Tuning a nanobody against a UrcA family protein

The target, a UrcA family protein from Pseudomonadota: MRFSFVLALSSALLLQACAPAYENGHLSRFINRERETRDACLRAQARQQDDRASAADTVGRAAAASCNAQNDRLIQAMSTADPSGEAEITEAIRKDATMQATRYVLHQRAYPESSSVPYPQ

The starting binder, a nanobody of 117 residues: DVQLVESGGGVVQPGGSLRLSCVASGYTVSGYPVGWYRQAPGKEREKVAHIYSDGSTSYADSAKGRFTISRDESKNTVYLQMNSLRPEDTAAYYCRAFDKNRLVFYWGQGTLVTVSS

Predicted structure:
């Protein structure tokens, strides 16, 4: 356990010496802002629409559908540099939106005290 | 832990050839989009070539007919073969991978190509 913590810290430092995913210039900050805005919508809709009785993936799909505008902005932000790759980016982002919304439903059912406040920062 | 490392840059005369390599670790190049970009001094970074998860490719107009992107899955490496090089090809060349699980791009550190007239 002790050696594993040291190894993990060393690996993180080496990766920080290389170009980290979120710190690659101006465009990465824009993509991150759009991702955060989309994820906030998914959390809010998952909380608002969960009847605590329907299947979590059913509620998750409905929540994701209520965030199509935010999800489309994220798709656009990530596709700006490569319109020819838009289909793979679109597919990945739409699949992720449903998965994340479903996870938010499951989380708030498992931890009700967390769901009575804004999601953890 | 994703890392992309470019190599193969250098100084070459007009009409010459170079092959750039992008070696990935912590990220499997098979099945994921990988692209080459370049940035000349004082200019914005621009797409040069992409290879997609299904193996199809696309090229910027400036690269068509002269550059070829390819992938070697056994070495987890993406190549850019650059032929008929011109002074306007002088730039730092970067590879980029799309992580479709995290919805992020990873960039290499770049390799410098200089085509001196």

The site spans helices and loops of the target. The helices supply hydrophobic I31, M78, A81, I89, A92 and I93, along with charged R35, E88 and D96. The loops supply Y22, N24 and the stretch D82, P83, S84 and G85. Numbering runs sequentially along each chain, with no antibody scheme applied.

Every structure and binding outcome here is a computer prediction, and nothing has been measured in the lab. Mutations are always in the binder, and each variant is built on and compared with the current lead, initially the starting design.

In CDR2, the binder's S53 hydrogen-bonds to the target's E88 through both backbone and side chain. Would S53P hurt how this binder sticks to the target? Yes, it's predicted to hurt badly, and the model finds no convincing way to dock the variant. Proline has neither a hydroxyl nor a backbone NH, so it probably forfeits both bonds.

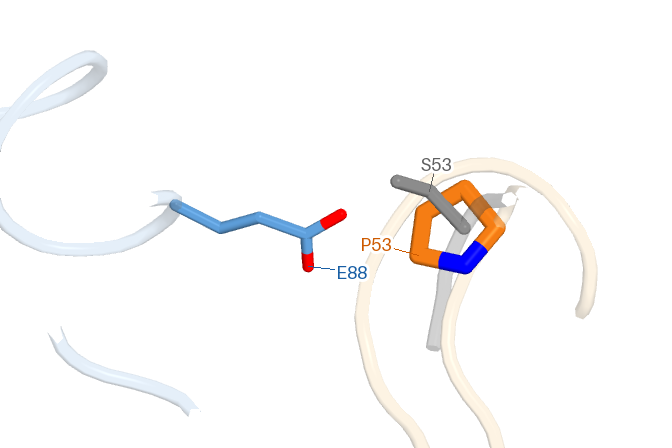
S53P laid onto the earlier design's pose near target E88, with the old side chain gray, the new one orange and the target blue. These views use one predicted model apiece and draw its polar contacts as dashes; the discussion ignores those that don't recur across predictions.

The binder's V29, Y32 and V34 lie in CDR1 and make no lasting contact with the target. Would you expect V29L/Y32F/V34G to destabilise the complex? Yes, the complex is likely destabilised, and its arrangement becomes uncertain. The contacts don't explain this, and no single mutation can be blamed.

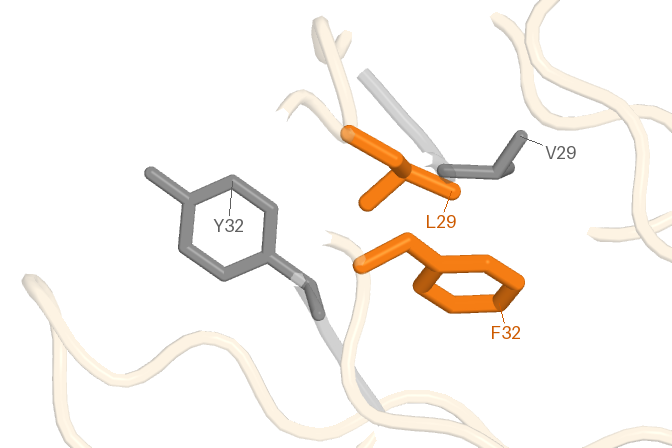
V29L and Y32F, with no target residue close enough to draw.

In CDR3, the binder's L103 rests against target A92, I93 and D96, while its backbone hydrogen-bonds to R35. Could L103P give the binder a tighter hold? Yes, the predicted hold is much tighter, and this variant becomes the current lead. Proline keeps the same partners, though the binder shifts and its S53 loses the backbone bond to target E88. The ring may fix CDR3 in a suitable shape while still offering a hydrophobic surface.

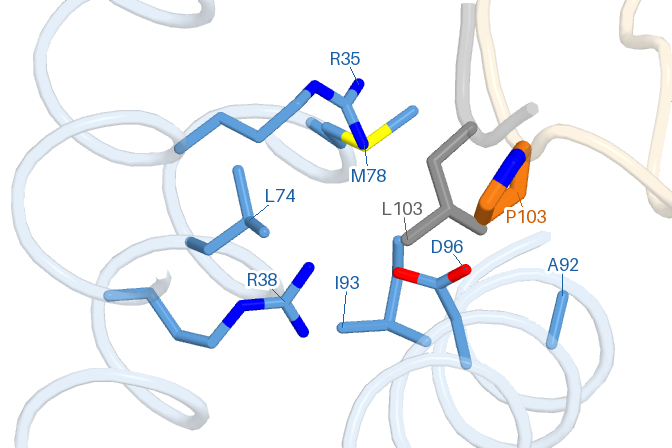
L103P among target R35, R38, L74, M78, A92, I93 and D96.

The binder's S53 still hydrogen-bonds to target E88. In CDR3, its F98 sits against target M78, I89 and A92, and its Y106 just grazes N24. If the binder carried S53G/F98W/Y106L, would its binding get stronger? No, it is predicted to weaken sharply, with no reliable docking. Glycine removes a hydroxyl and tryptophan may crowd a hydrophobic patch, but the effects can't be separated.

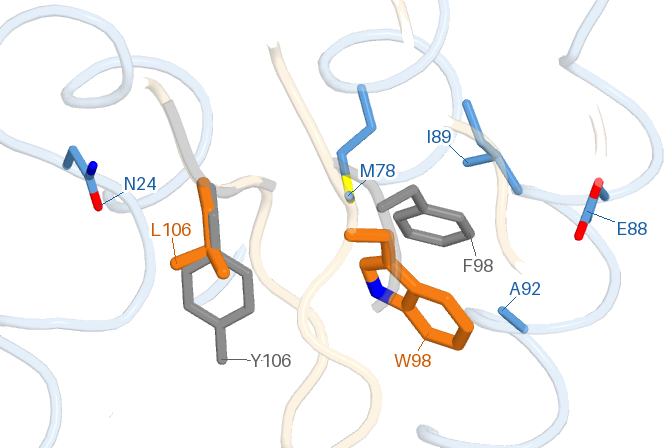
F98W and Y106L laid onto the earlier design's pose, with target N24, M78, E88, I89 and A92.

The binder's F105, also in CDR3, lies against target E23, I31 and M78 and makes a backbone hydrogen bond to E23. Does binding survive F105L intact? No, predicted binding is far weaker, and the model cannot place the binder with confidence. Leucine is hydrophobic too, which suggests that the size and flat shape of the phenyl ring matter.

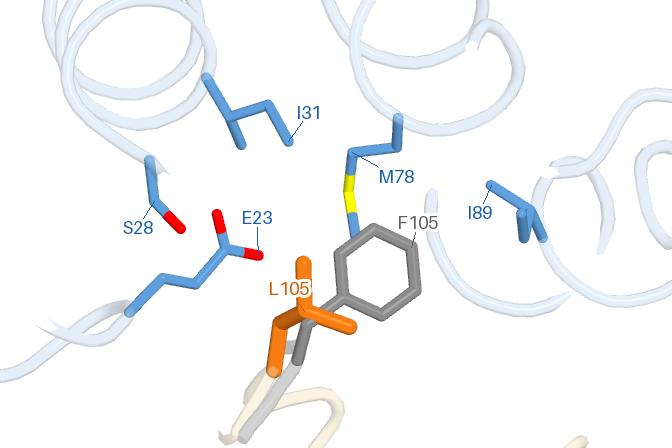
F105L laid onto the earlier design's pose, with target E23, S28, I31, M78 and I89.

In CDR2, the binder's Y52 hydrogen-bonds to target D82 and S84 and leans on G85. Its P103 covers target A92, I93 and D96, and its Y106 brushes N24. Would Y52F/P103A/Y106F hurt how the binder sticks? Yes, it's predicted to hurt a great deal, leaving no trustworthy complex. Losing the Y52 hydroxyl or the proline ring could each contribute.

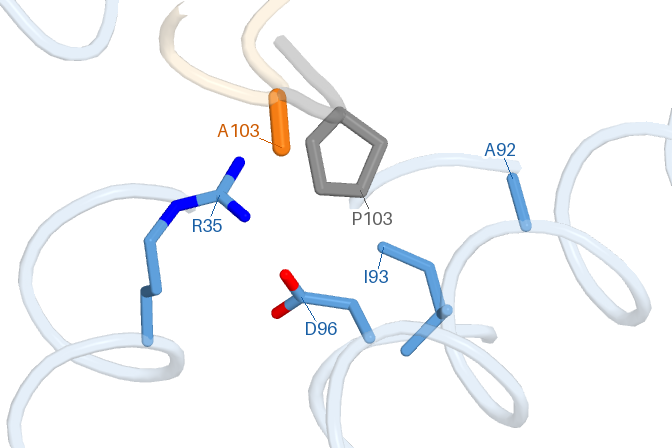
P103A laid onto the earlier design's pose, with target R35, A92, I93 and D96.

At the base of CDR3, the binder's R96 forms a salt bridge with target D82. Would you expect R96K to destabilise the complex? Yes, the complex is likely much less stable, and no clear binding mode emerges. Lysine keeps the charge but has a shorter reach and fewer hydrogen-bond donors, which may matter in this lead's geometry.

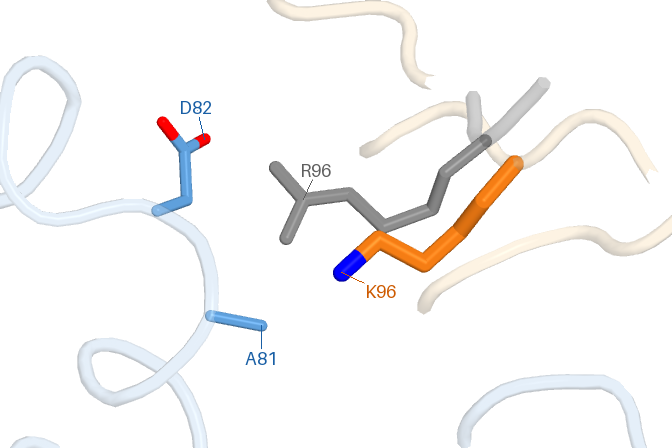
R96K beside target A81 and D82.

The binder's S58, in CDR2, hydrogen-bonds to target S84, its R96 pairs with D82, and its P103 sits on the helix around A92. Could S58Y/R96G/P103T give a tighter hold? No, the modelled hold is far looser, without a dependable pose. Glycine cannot make the salt bridge, but the bulky tyrosine and the missing proline are suspects too.

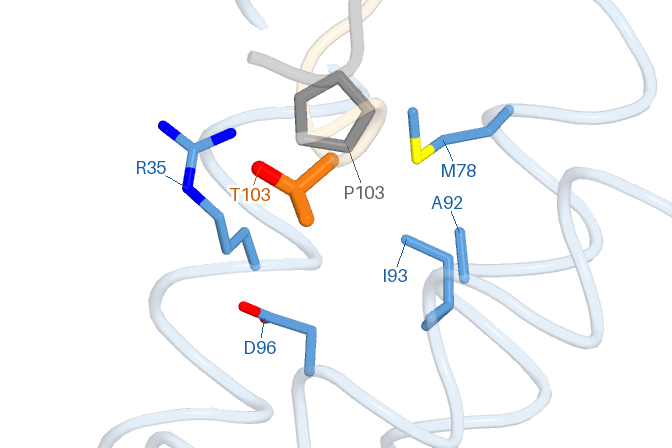
P103T with target R35, M78, A92, I93 and D96.

The binder's F98 nestles against target M78, I89 and A92. If the binder carried F98Y, would its binding get stronger? No, it is expected to weaken greatly, and the docking becomes uncertain. The only addition is a hydroxyl, so this nonpolar patch probably lacks either room or a partner for it.

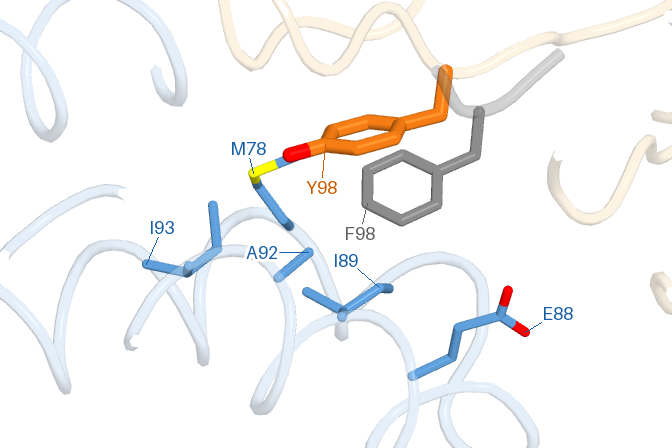
F98Y laid onto the earlier design's pose, with target M78, E88, I89, A92 and I93.

In CDR2, the binder's H50 touches and hydrogen-bonds to target D82, while its F98 and F105 flank target M78. Does binding survive H50K/F98Y/F105Y intact? No, it weakens severely in the prediction, which settles on no credible pose. F98Y was already costly alone, so this says little about the other two mutations.

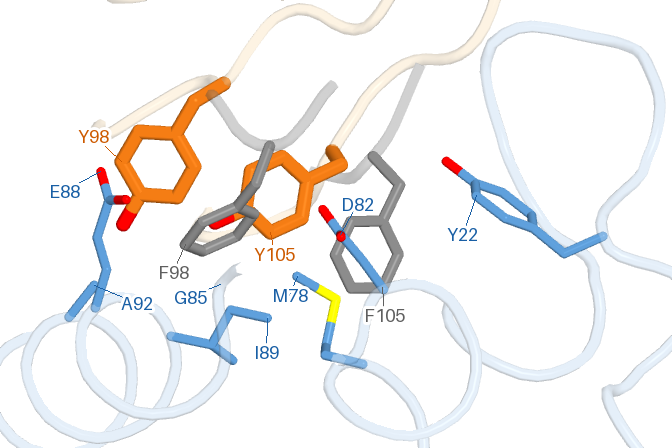
F105Y and F98Y with target Y22, M78, D82, G85, E88, I89 and A92.

The binder's Y32 has no regular partner on the target, its S58 hydrogen-bonds to S84, and its R96 makes the salt bridge to D82. Would Y32Q/S58D/R96K hurt how the binder sticks? No, it should help, actually, and this variant becomes the current lead.

On the binder, Q32 still makes no lasting contact, and D58 keeps the bond to target S84. K96 lies against target D82, retains the salt bridge and adds a hydrogen bond to the backbone of A81. Nearby, the binder's framework Y37 gains a bond to target D82, and S53 recovers its backbone bond to E88. The binder's Y52 trades its earlier contacts with target D82, S84 and G85 for a bond to the S84 backbone. Since R96K alone was predicted to do harm, lysine seems to depend on one or both accompanying mutations, perhaps through this rearranged network.

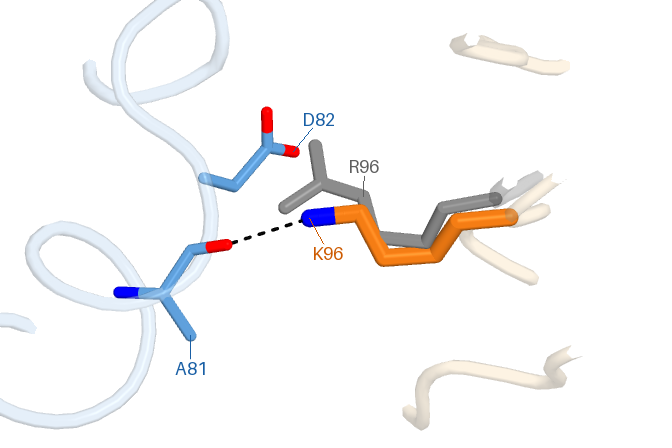
R96K next to target A81 and D82.

In CDR1, the binder's P33 rests on target E88. In CDR3, its K100 skims target E88 and A92, and its V104 sits against E23. Would you expect P33V/K100R/V104E to destabilise the complex? Yes, the complex is likely heavily destabilised, with no well-defined placement. The new glutamate may repel target E23, and losing proline may loosen CDR1, though neither idea is tested alone.

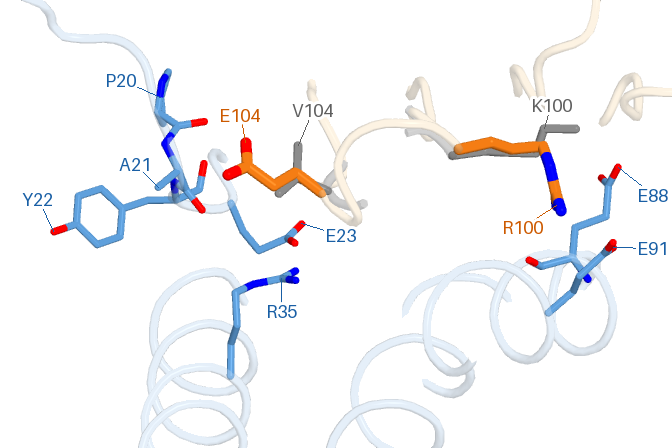
K100R and V104E laid onto the earlier design's pose, with target P20, A21, Y22, E23, R35, E88 and E91.

The binder's V34, in CDR1, has no consistent contact with the target. Could V34G give a tighter hold? Yes, the predicted hold is tighter, and the variant takes over as the current lead. Glycine makes no steady contact either, so any explanation is indirect, perhaps an adjustment within the nanobody. The same mutation fared worse alongside V29L/Y32F in the starting design, so its company or background seems to matter.

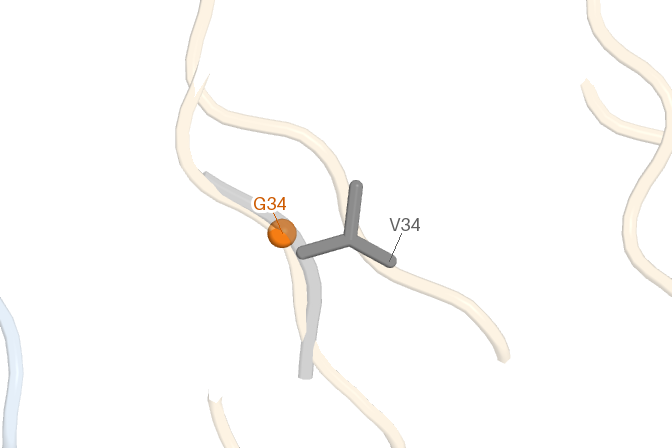
V34G, with no target residue near enough to show.

The binder's P33 rests on target E88 and its D58 bonds to S84. Its F105 now spreads across target I31, M78, A81, D82 and I89. If the binder carried P33L/D58F/F105I, would its binding get stronger? No, predicted binding would weaken a lot instead.

The binder shifts, leaving L33 only grazing target G85 and E88, and F58 without a steady partner. I105 gains a backbone-to-backbone bond with target G25 but keeps only M78 of its packing partners. The binder's H50 moves its packing from target S84 to D82, and Y52 gains a bond to S84. Those additions apparently cannot offset losses at all three mutated positions.

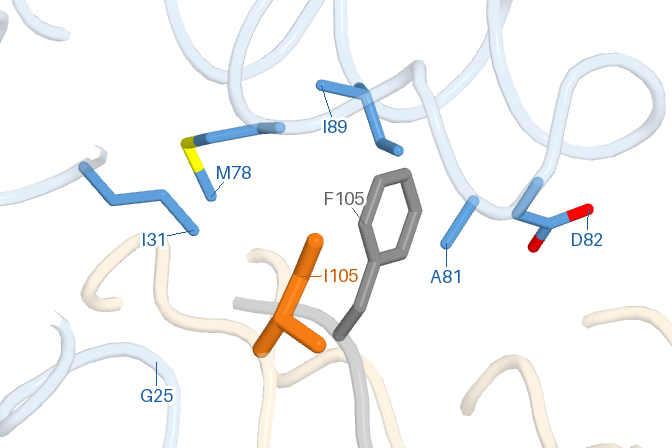
F105I with target G25, I31, M78, A81, D82 and I89.

The binder's P103 contacts target A92, I93 and D96, with its backbone bonded to R35. Does binding survive P103L, a return to the starting residue, intact? No, it is predicted to weaken. Leucine keeps those partners, but the pose moves. The binder's Y52, K100 and V104 pick up packing against target E88, A92 and H26 respectively, while K96 loses its salt bridge to D82 and Y37 its bond to the A81 backbone. This supports the idea that proline helps by positioning the rest of the interface.

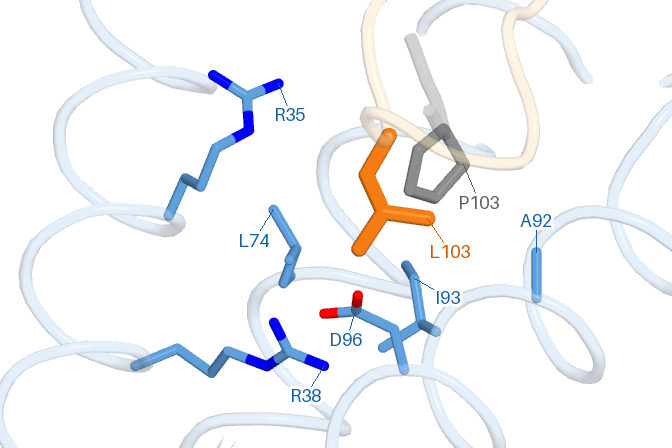
P103L among target R35, R38, L74, A92, I93 and D96.

The binder's S53 holds target E88 by both backbone and side chain. Would S53D hurt how the binder sticks? Yes, it's predicted to hurt severely. Aspartate puts a negative charge beside the target's glutamate, and both bonds disappear. The binder shifts, losing the Y37 bond to target A81 and the Y52 packing on S84. Repulsion probably compounds the loss of serine's hydroxyl.

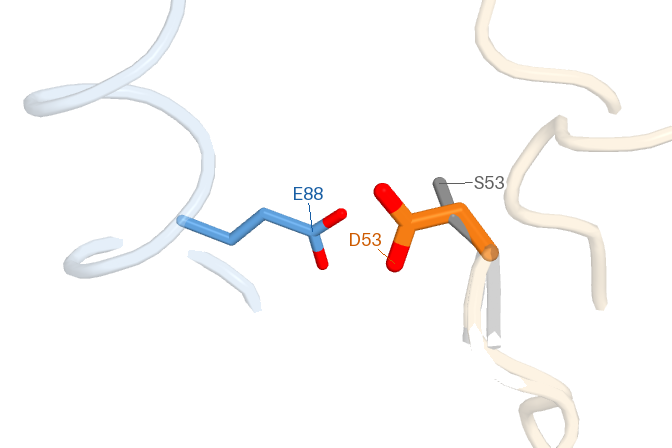
S53D near target E88, with the old binder laid onto the new pose.

The binder's F105 fills the space among target I31, M78, A81, D82 and I89. Would you expect F105Y to destabilise the complex? Yes, the complex is likely far less stable. Tyrosine keeps target I31 and M78 and adds packing and a backbone-to-backbone bond with G25, but loses A81, D82 and I89. The binder's K47 gains contact with target S84, while D58 loses its bond there. The hydroxyl probably keeps the ring from seating as phenylalanine does.

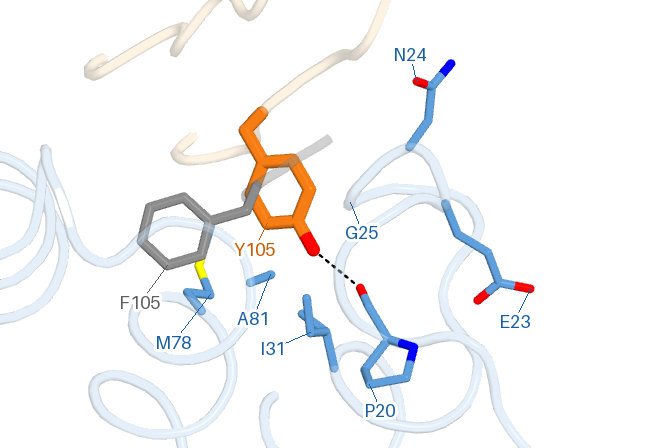
F105Y with target P20, E23, N24, G25, I31, M78 and A81.

The best design overall carries Y32Q/V34G/S58D/R96K/L103P. It is predicted to bind far better than the starting nanobody, and its interface is modelled with confidence.

Its sequence: DVQLVESGGGVVQPGGSLRLSCVASGYTVSGQPGGWYRQAPGKEREKVAHIYSDGSTDYADSAKGRFTISRDESKNTVYLQMNSLRPEDTAAYYCKAFDKNRPVFYWGQGTLVTVSS

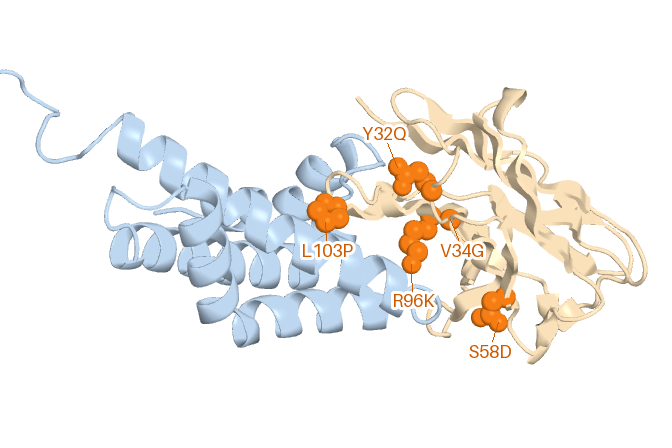
The whole final complex, with the target pale blue, the binder pale orange and the side chains that differ from the start as orange spheres.

So what does this target want from a binder? On its hydrophobic helical surface, the predictions favor phenylalanine at binder positions 98 and 105, covering target I31, M78, I89 and A92 between them. They favor proline at binder position 103, against target A92, I93 and D96, with a backbone bond to R35.

Around the target's A81 to S84 loop, they favor a polar network from binder Y37, K47, H50, Y52, D58 and K96, with the positive charge at 96 facing target D82. Lysine there is favored only in the company of Y32Q/S58D. Target E88 is best met by binder S53, with its hydroxyl and backbone NH, and P33 packed alongside. Binder W107 rests on target N24 but was never varied, and G34 appears to help indirectly in this background.

The predictions argue against tyrosine at binder positions 98 or 105, an aliphatic replacement at 105, leucine in place of proline at 103, and proline or a negative charge at 53. Even conservative swaps can be costly here, and a mutation's value can depend on what else changes with it.